Designing a minibinder against a thioesterase domain-containing protein

The binder covers a surface of the target, a thioesterase domain-containing protein, made of a methionine-rich helical stretch near the N terminus, the end of another helix and the loops beside them.

Target sequence: MTFDKDKILAMCNTMCKNTLMETLKIEFTNAGEDFLVATMPVNSGVHQPMGLLHGGASVALAESVGSAASMLFVNPELSEIRGIEISANHLRAKREGIVTGTARIVHKGRSIHLWEIKITDENDKLISLCKLTNMVLPKRKI

Starting binder, 74 residues: DETRRILDEAFAFLAEAFLRYGGSLEKGRELRRAALEVYENAGDDEEARKAAKRLVLAFDFYEYRYRRFRGRRR

Here is the predicted structure of the unmutated complex.
């Protein structure tokens, strides 16, 4: 079976059900061999007190996209993914509309995945720049 | 009611199979067929149609991964 982004996106979006991703209305929209893309609407559900996109919501989008991306690269019978660090630089305000999180692989090691996630507006302007470190851990037997 | 029950069961299978990395290929194929039937018979219930199509595609990914990783781990 060749790479099929529609099937990958269907699985990612199915797994949003009953999670924070559903609450934030995150939707996965594109995938490639070394990247994954999702969107999140910006409205009062993700605002901070001054009516702007909460930096923590941007981080939730970034972590969601980066962690899903890591899961696509591992054998789920043998390995699990655990996020261990995320950093963010919040560079531009956003009040309404949609933001896009694009995760691109920086380092895909045997034990560590490092992702860069750019959070952008509808004009590809950078809202936040994030970096996510995931550990690739062997699964434990019962 | 029956439509939602089928979609919920299909989702539960995929979520369990994804998290616990289990589930049978035979059961997955059975639930895929049920989800496809929901898709084909949804009529103007656009939410059921969209959810069913997504599940069918997700089952196709599950089978691809199952064959790639579980069938070849020996």
């Amino acid at each position: 079976m060749t790479f099929d982004k529609d099937k990958i996106l269907a699985m990612c979006n199915t797994m949003c059900k009953n999670t924070l991703m559903e609450t934030l209305k995150i939707e996965f929209t594109n995938a490639g061999e070394d990247f994954l893309v999702a969107t999140m609407p910006v409205n009062s559900g993700v605002h901070q007190p001054m009516g702007l996109l909460h930096g923590g919501a941007s981080v939730a989008l970034a972590e969601s996209v980066g962690s899903a991306a890591s899961m696509l690269f591992v054998n789920p019978e043998l390995s699990e993914i655990r996020g261990i660090e995320i950093s963010a630089n919040h560079l531009r305000a956003k009040r309404e509309g949609i933001v896009t999180g694009t995760a691109r692989i920086v380092h895909k090691g045997r034990s560590i995945h490092l992702w860069e996630i750019k959070i952008t507006d509808e004009n590809d302007k950078l809202i936040s720049l994030c970096k996510l470190t995931n550990m690739v851990l062997p699964k434990r037997k019962i | 009611d029956e439509t939602r029950r089928i979609l919920d069961e299909a989702f539960a299978f995929l979520a369990e199979a994804f998290l616990r990395y289990g589930g049978s290929l035979e059961k997955g194929r059975e639930l895929r067929r049920a989800a496809l039937e929901v898709y084909e018979n949804a009529g103007d219930d656009e939410e059921a149609r969209k959810a069913a199509k997504r599940l069918v595609l997700a089952f196709d990914f599950y089978e691809y991964r199952y064959r790639r990783f579980r069938g070849r781990r020996r």

All structures and binding outcomes here come from computation rather than measurement. Each candidate is made from, and compared with, the working design, meaning the best design so far.

1. Problem: Binder Arg54, in helix 3, rests against target Ala10 and Asn13. What does R54M do? Solution: Predicted affinity falls sharply. Methionine keeps both contacts, but the binder shifts and its Leu57 leaves target Ala10. The site may need a polar tip on this side chain. Arg54 stays.

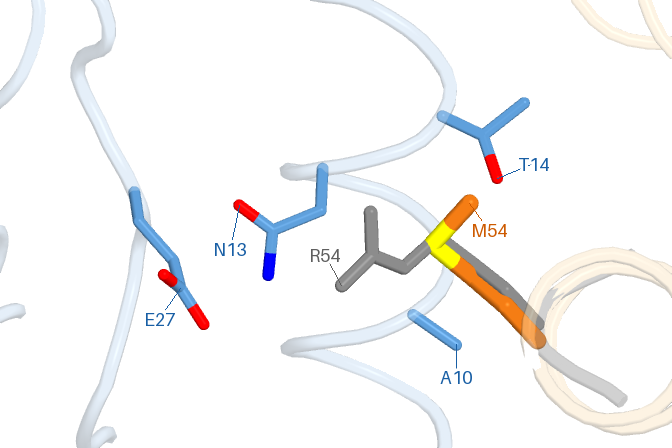
R54M, with the old side chain gray, the new one orange, and target Ala10, Asn13, Thr14 and Glu27 blue. Dashes in these pictures mark polar contacts in a single prediction; the description keeps to bonds found in a majority of the models.

2. Problem: Binder Phe11, in helix 1, lies on target Thr14, Met15 and Lys17, while binder Phe69, in helix 3, lies on target Val74, Asn75 and Pro76. How does F11H/F69Y fare? Solution: It outperforms the start in silico and becomes the working design. His11 and Tyr69 hydrogen-bond to the target backbone at Thr14 and Val74, respectively, and binder Leu19 gains contact with target Met15. Rings that both pack and hydrogen-bond probably suit these spots, though neither substitution can take the credit alone.

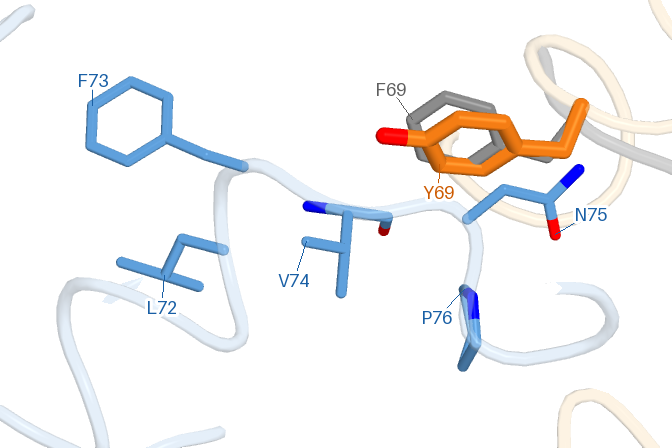
F69Y beside target residues Leu72 through Pro76.

3. Problem: Binder His11 now meets target Thr14 and Lys17, and binder Leu57, in helix 3, meets target Lys7 and Ala10. What follows from H11D/L57Y? Solution: The pair is predicted to be strongly deleterious and is dropped. No reliable binding arrangement emerges. Aspartate may fail to replace the ring's packing and hydrogen bond, or tyrosine may crowd the target helix.

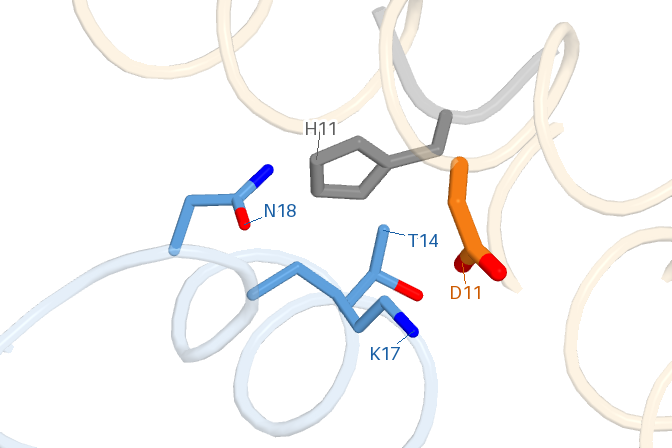
H11D near target Thr14, Lys17 and Asn18.

4. Problem: Tyr21, in a binder loop, leans on target Glu77. Does Y21I matter? Solution: It is predicted to be neutral, so Tyr21 remains. Isoleucine touches target Pro76 as well as Glu77, while binder Leu19 loses target Met15. The gain and loss may cancel.

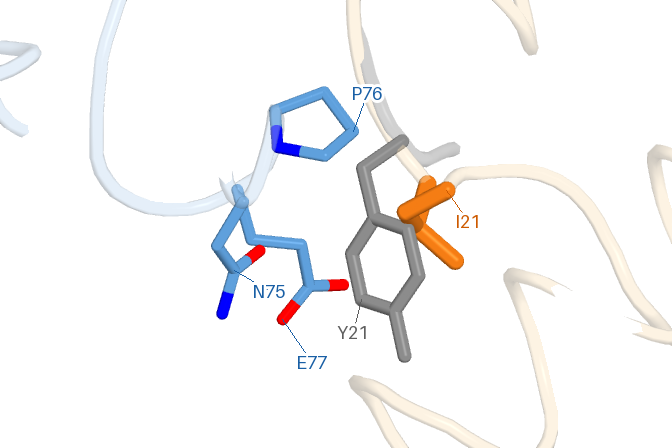
Y21I with target Asn75, Pro76 and Glu77.

5. Problem: In binder helix 3, Leu55 only grazes target Thr14, and Tyr64 has no lasting contact in the working design. What should we expect of L55S/Y64N? Solution: The candidate underperforms badly in silico and is discarded. It cannot be placed on the target with confidence. Exchanging two large side chains for small polar ones that favor helices less may undermine the binder's own fold.

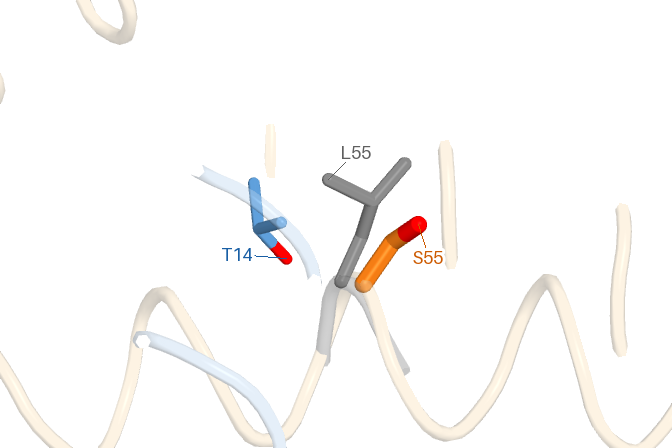
L55S near target Thr14, with the candidate laid onto the earlier design's pose.

6. Problem: Binder Arg65, in helix 3, hydrogen-bonds to the backbone of target Met71 and Val74 and lies against Pro76. What happens with R65L? Solution: It is expected to reduce affinity, and Arg65 is kept. Leucine still meets Pro76, but its side chain cannot donate hydrogen bonds, which likely explains the cost.

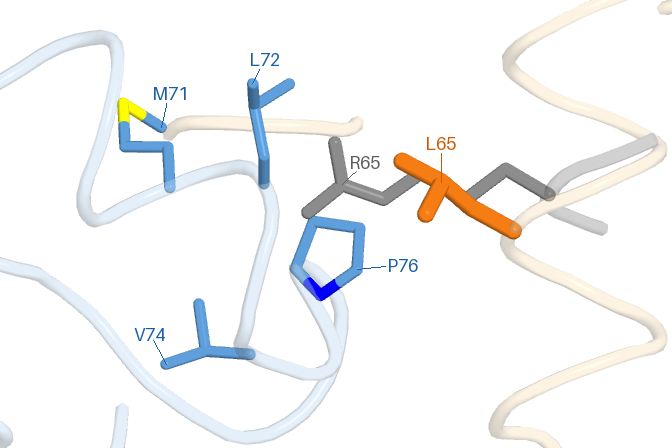
R65L among target Met71, Leu72, Val74 and Pro76.

7. Problem: Binder Arg54 still sits on target Ala10 and Asn13. How does a ring do there, in R54Y? Solution: Predicted affinity falls steeply, so the working design stands. Tyrosine reaches the same residues, but binder Ala58 loses target Ala10. A rigid, bulky ring may keep the two helices from settling together.

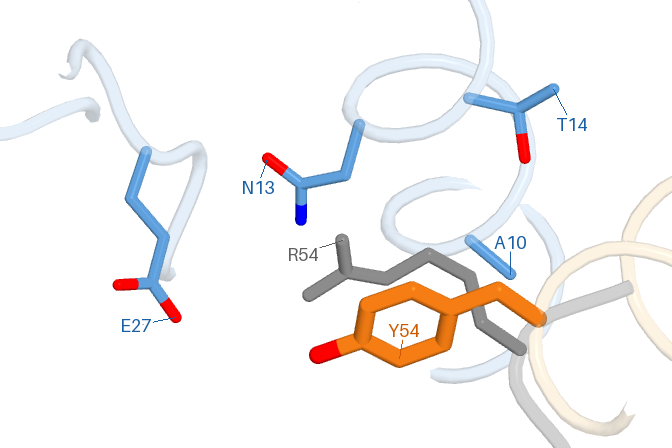
R54Y facing target Ala10, Asn13, Thr14 and Glu27.

8. Problem: Binder Leu14, in helix 1, contacts target Thr14. Binder Tyr69 bonds to the backbone of target Val74 and covers Asn75 and Pro76. What comes of L14F/Y69Q? Solution: It is expected to reduce affinity greatly and is not kept. The model finds no trustworthy pose. Phenylalanine may be too large for its space, or glutamine may pack less well than a ring; the pair cannot tell us which.

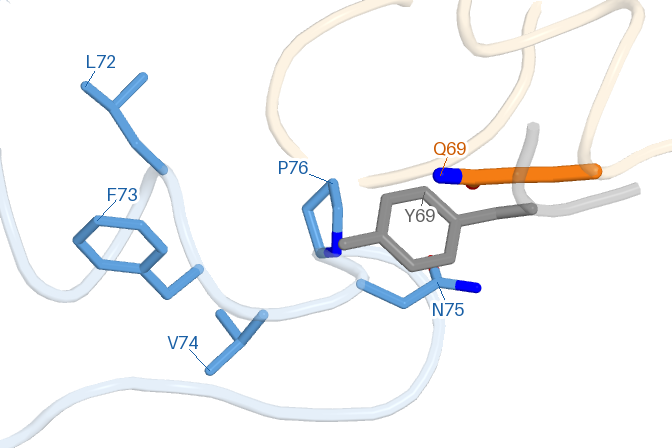
Y69Q alongside target residues Leu72 through Pro76.

9. Problem: Suppose only binder Tyr69 changes, with its bond to target Val74 and its packing against Asn75 and Pro76. What does Y69R do? Solution: It underperforms in silico, and tyrosine stays. Arginine retains only the Asn75 contact, and a new salt bridge between binder Arg54 and target Glu27 apparently does not compensate. This target loop seems to prefer an aromatic face.

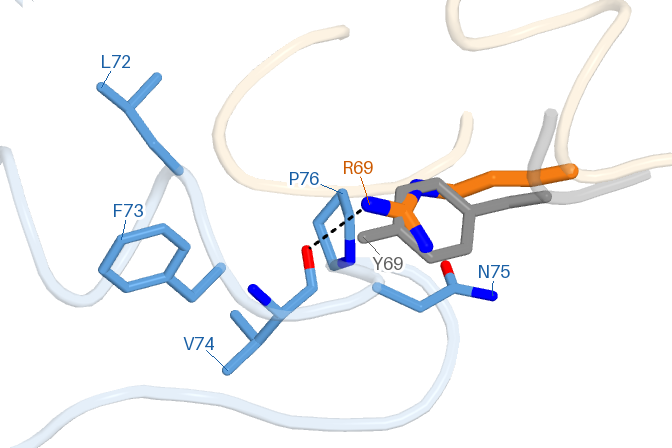
Y69R next to target Val74, Asn75 and Pro76.

10. Problem: Binder Arg54 lies on target Ala10 and Asn13, while Arg68, further along binder helix 3, has no consistent target partner. How does R54Q/R68K compare? Solution: Predicted affinity rises, and both substitutions enter the working design. Gln54 preserves the packing and adds a hydrogen bond to target Thr14, while Lys68 stays unengaged. A flexible polar side chain at 54 plausibly offers what methionine and tyrosine do not, although Gln54 is not tested alone.

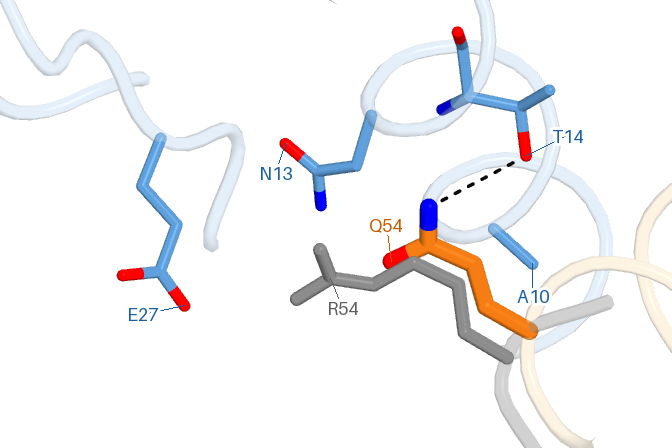
R54Q with target Ala10, Asn13, Thr14 and Glu27.

11. Problem: Binder Arg65 bonds to the backbone of target Met71 and Val74, and binder Tyr69 at this point simply rests on target Val74, Asn75 and Pro76. What about R65Y/Y69F? Solution: The pair is predicted to be deleterious and is set aside. Tyr65 keeps the backbone bonds and adds target Leu72, and Phe69 packs as before, so local contacts do not explain the result. Elsewhere, binder Arg20 loses a backbone hydrogen bond to target Lys139, which may contribute.

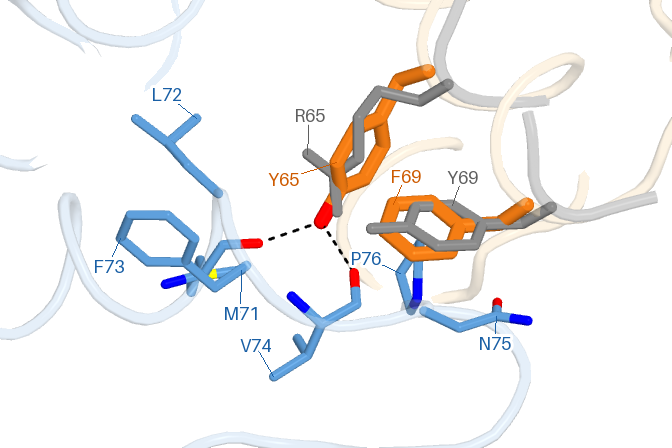
R65Y/Y69F against target residues Met71 through Pro76.

12. Problem: Binder Leu14 now only brushes target Met11, Thr14 and Met15. What is the effect of L14A? Solution: Predicted affinity falls a long way, so Leu14 is retained. Alanine faintly touches Met11 and Thr14, binder Phe18 gains target Leu72, and binder Arg20 loses its bond to target Lys139. Leucine may fill space that supports the binder's helices at the interface, a role its light contacts would hide.

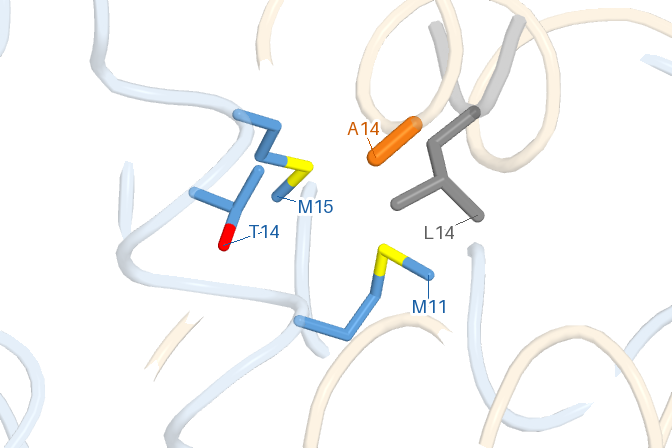
L14A opposite target Met11, Thr14 and Met15.

13. Problem: Binder Arg72, near the end of helix 3, skims target Asn75 and Leu78. Does R72H change anything? Solution: Predicted affinity is about level, and the working design is unchanged. Histidine makes no persistent contact, suggesting a peripheral position. The bond from binder Arg20 to target Lys139 disappears here too, so its loss alone probably does not explain the earlier declines.

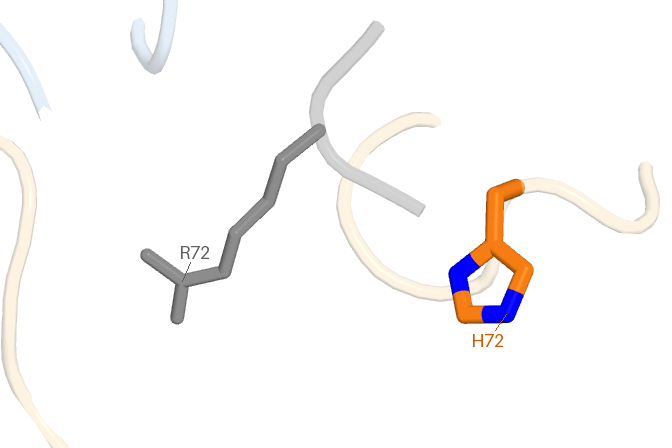
R72H, with the old binder laid onto the new pose and no target residue close enough to draw.

14. Problem: Binder Tyr21 still leans from its loop onto target Glu77. What if Y21G removes the side chain? Solution: The substitution is predicted to be beneficial and is carried forward. Glycine hardly reaches target Pro76 and Glu77, but binder Leu14 now packs against target Met11, and binder Phe18 against target Leu72. Since isoleucine is neutral here, glycine's small size or backbone freedom may be what lets helix 1 settle in.

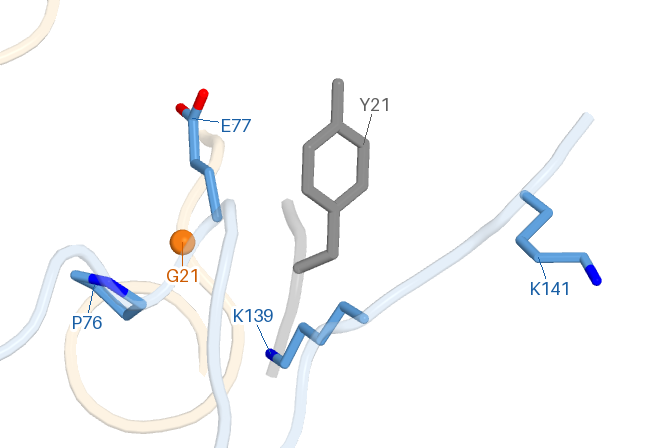
Y21G near target Pro76, Glu77, Lys139 and Lys141.

15. Problem: Target Met11 is now in firm contact with binder Leu14 and in faint contact with Tyr62 of binder helix 3. How does L14A/Y62A do? Solution: It underperforms in silico and is not adopted. Both alanines only graze Met11. Binder Leu19 gains target Met15, but binder Ala58 loses target Ala10. Lost hydrophobic bulk is a likely cause, consistent with L14A alone, and the role of Tyr62 stays unresolved.

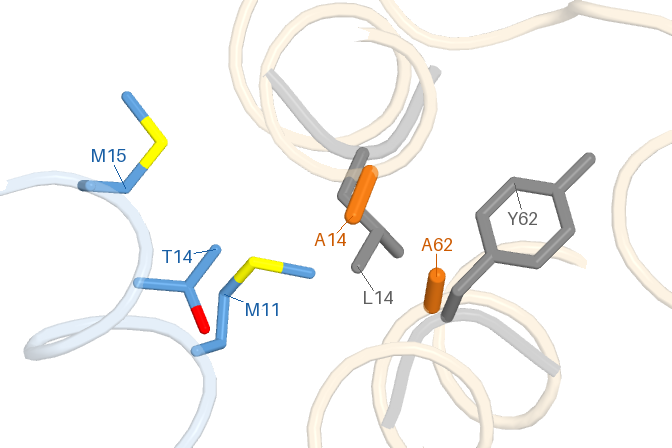
L14A/Y62A beside target Met11, Thr14 and Met15.

16. Problem: Binder Gly21 lightly touches target Pro76 and Glu77, and binder Leu55 just reaches target Thr14. Where does G21K/L55V lead? Solution: It is predicted to be highly deleterious, and neither substitution is kept. Lys21 lies against Glu77, Val55 has no stable contact, and binder Leu14 gains target Thr14. Binder His11 and Arg20 lose their hydrogen bonds to target Thr14 and Lys139, respectively. Lysine may restrict the loop, or the beta-branched valine may disturb helix 3.

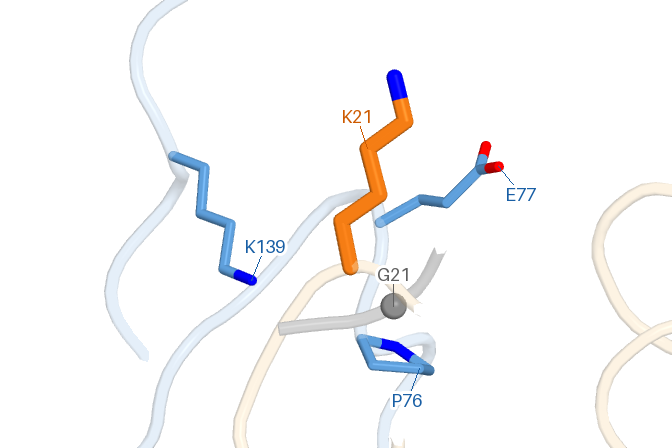
G21K with target Pro76, Glu77 and Lys139.

The best design overall is candidate 14, which carries F11H/Y21G/R54Q/R68K/F69Y and far outperforms the starting binder in silico.

Final sequence: DETRRILDEAHAFLAEAFLRGGGSLEKGRELRRAALEVYENAGDDEEARKAAKQLVLAFDFYEYRYRKYRGRRR

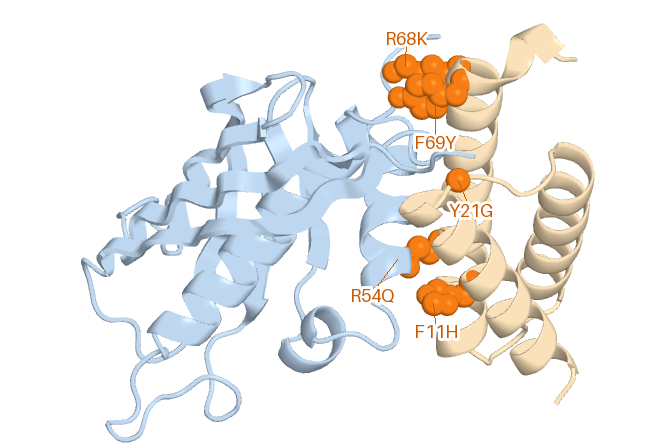
The whole final complex, with the target pale blue, the binder pale orange and side chains that differ from the start as orange spheres.

What, then, does this target want? The predictions favor a hydrophobic center, in which binder Leu14, Ala15, Phe18, Leu57, Ala58 and Phe61 together cover target Ile8, Ala10, Met11, Met15, Met71 and Leu72. Around it they favor side chains that both pack and hydrogen-bond: histidine at binder position 11 and glutamine at 54 for target Thr14, and arginine at 65 for the target backbone at Met71 and Val74. They also favor an aromatic ring at binder position 69, here tyrosine, over target Asn75 and Pro76, and glycine at 21 in the loop. Binder Arg70 supplies a modelled salt bridge to target Glu77. His11, Gln54 and Tyr69 each enter as part of a pair, so their individual gains are uncertain.

Among single substitutions in the binder, the predictions disfavor methionine or tyrosine at 54, leucine at 65, arginine at 69 and alanine at 14. Paired substitutions also suggest caution in replacing Leu55, which may support the interface while scarcely touching the target.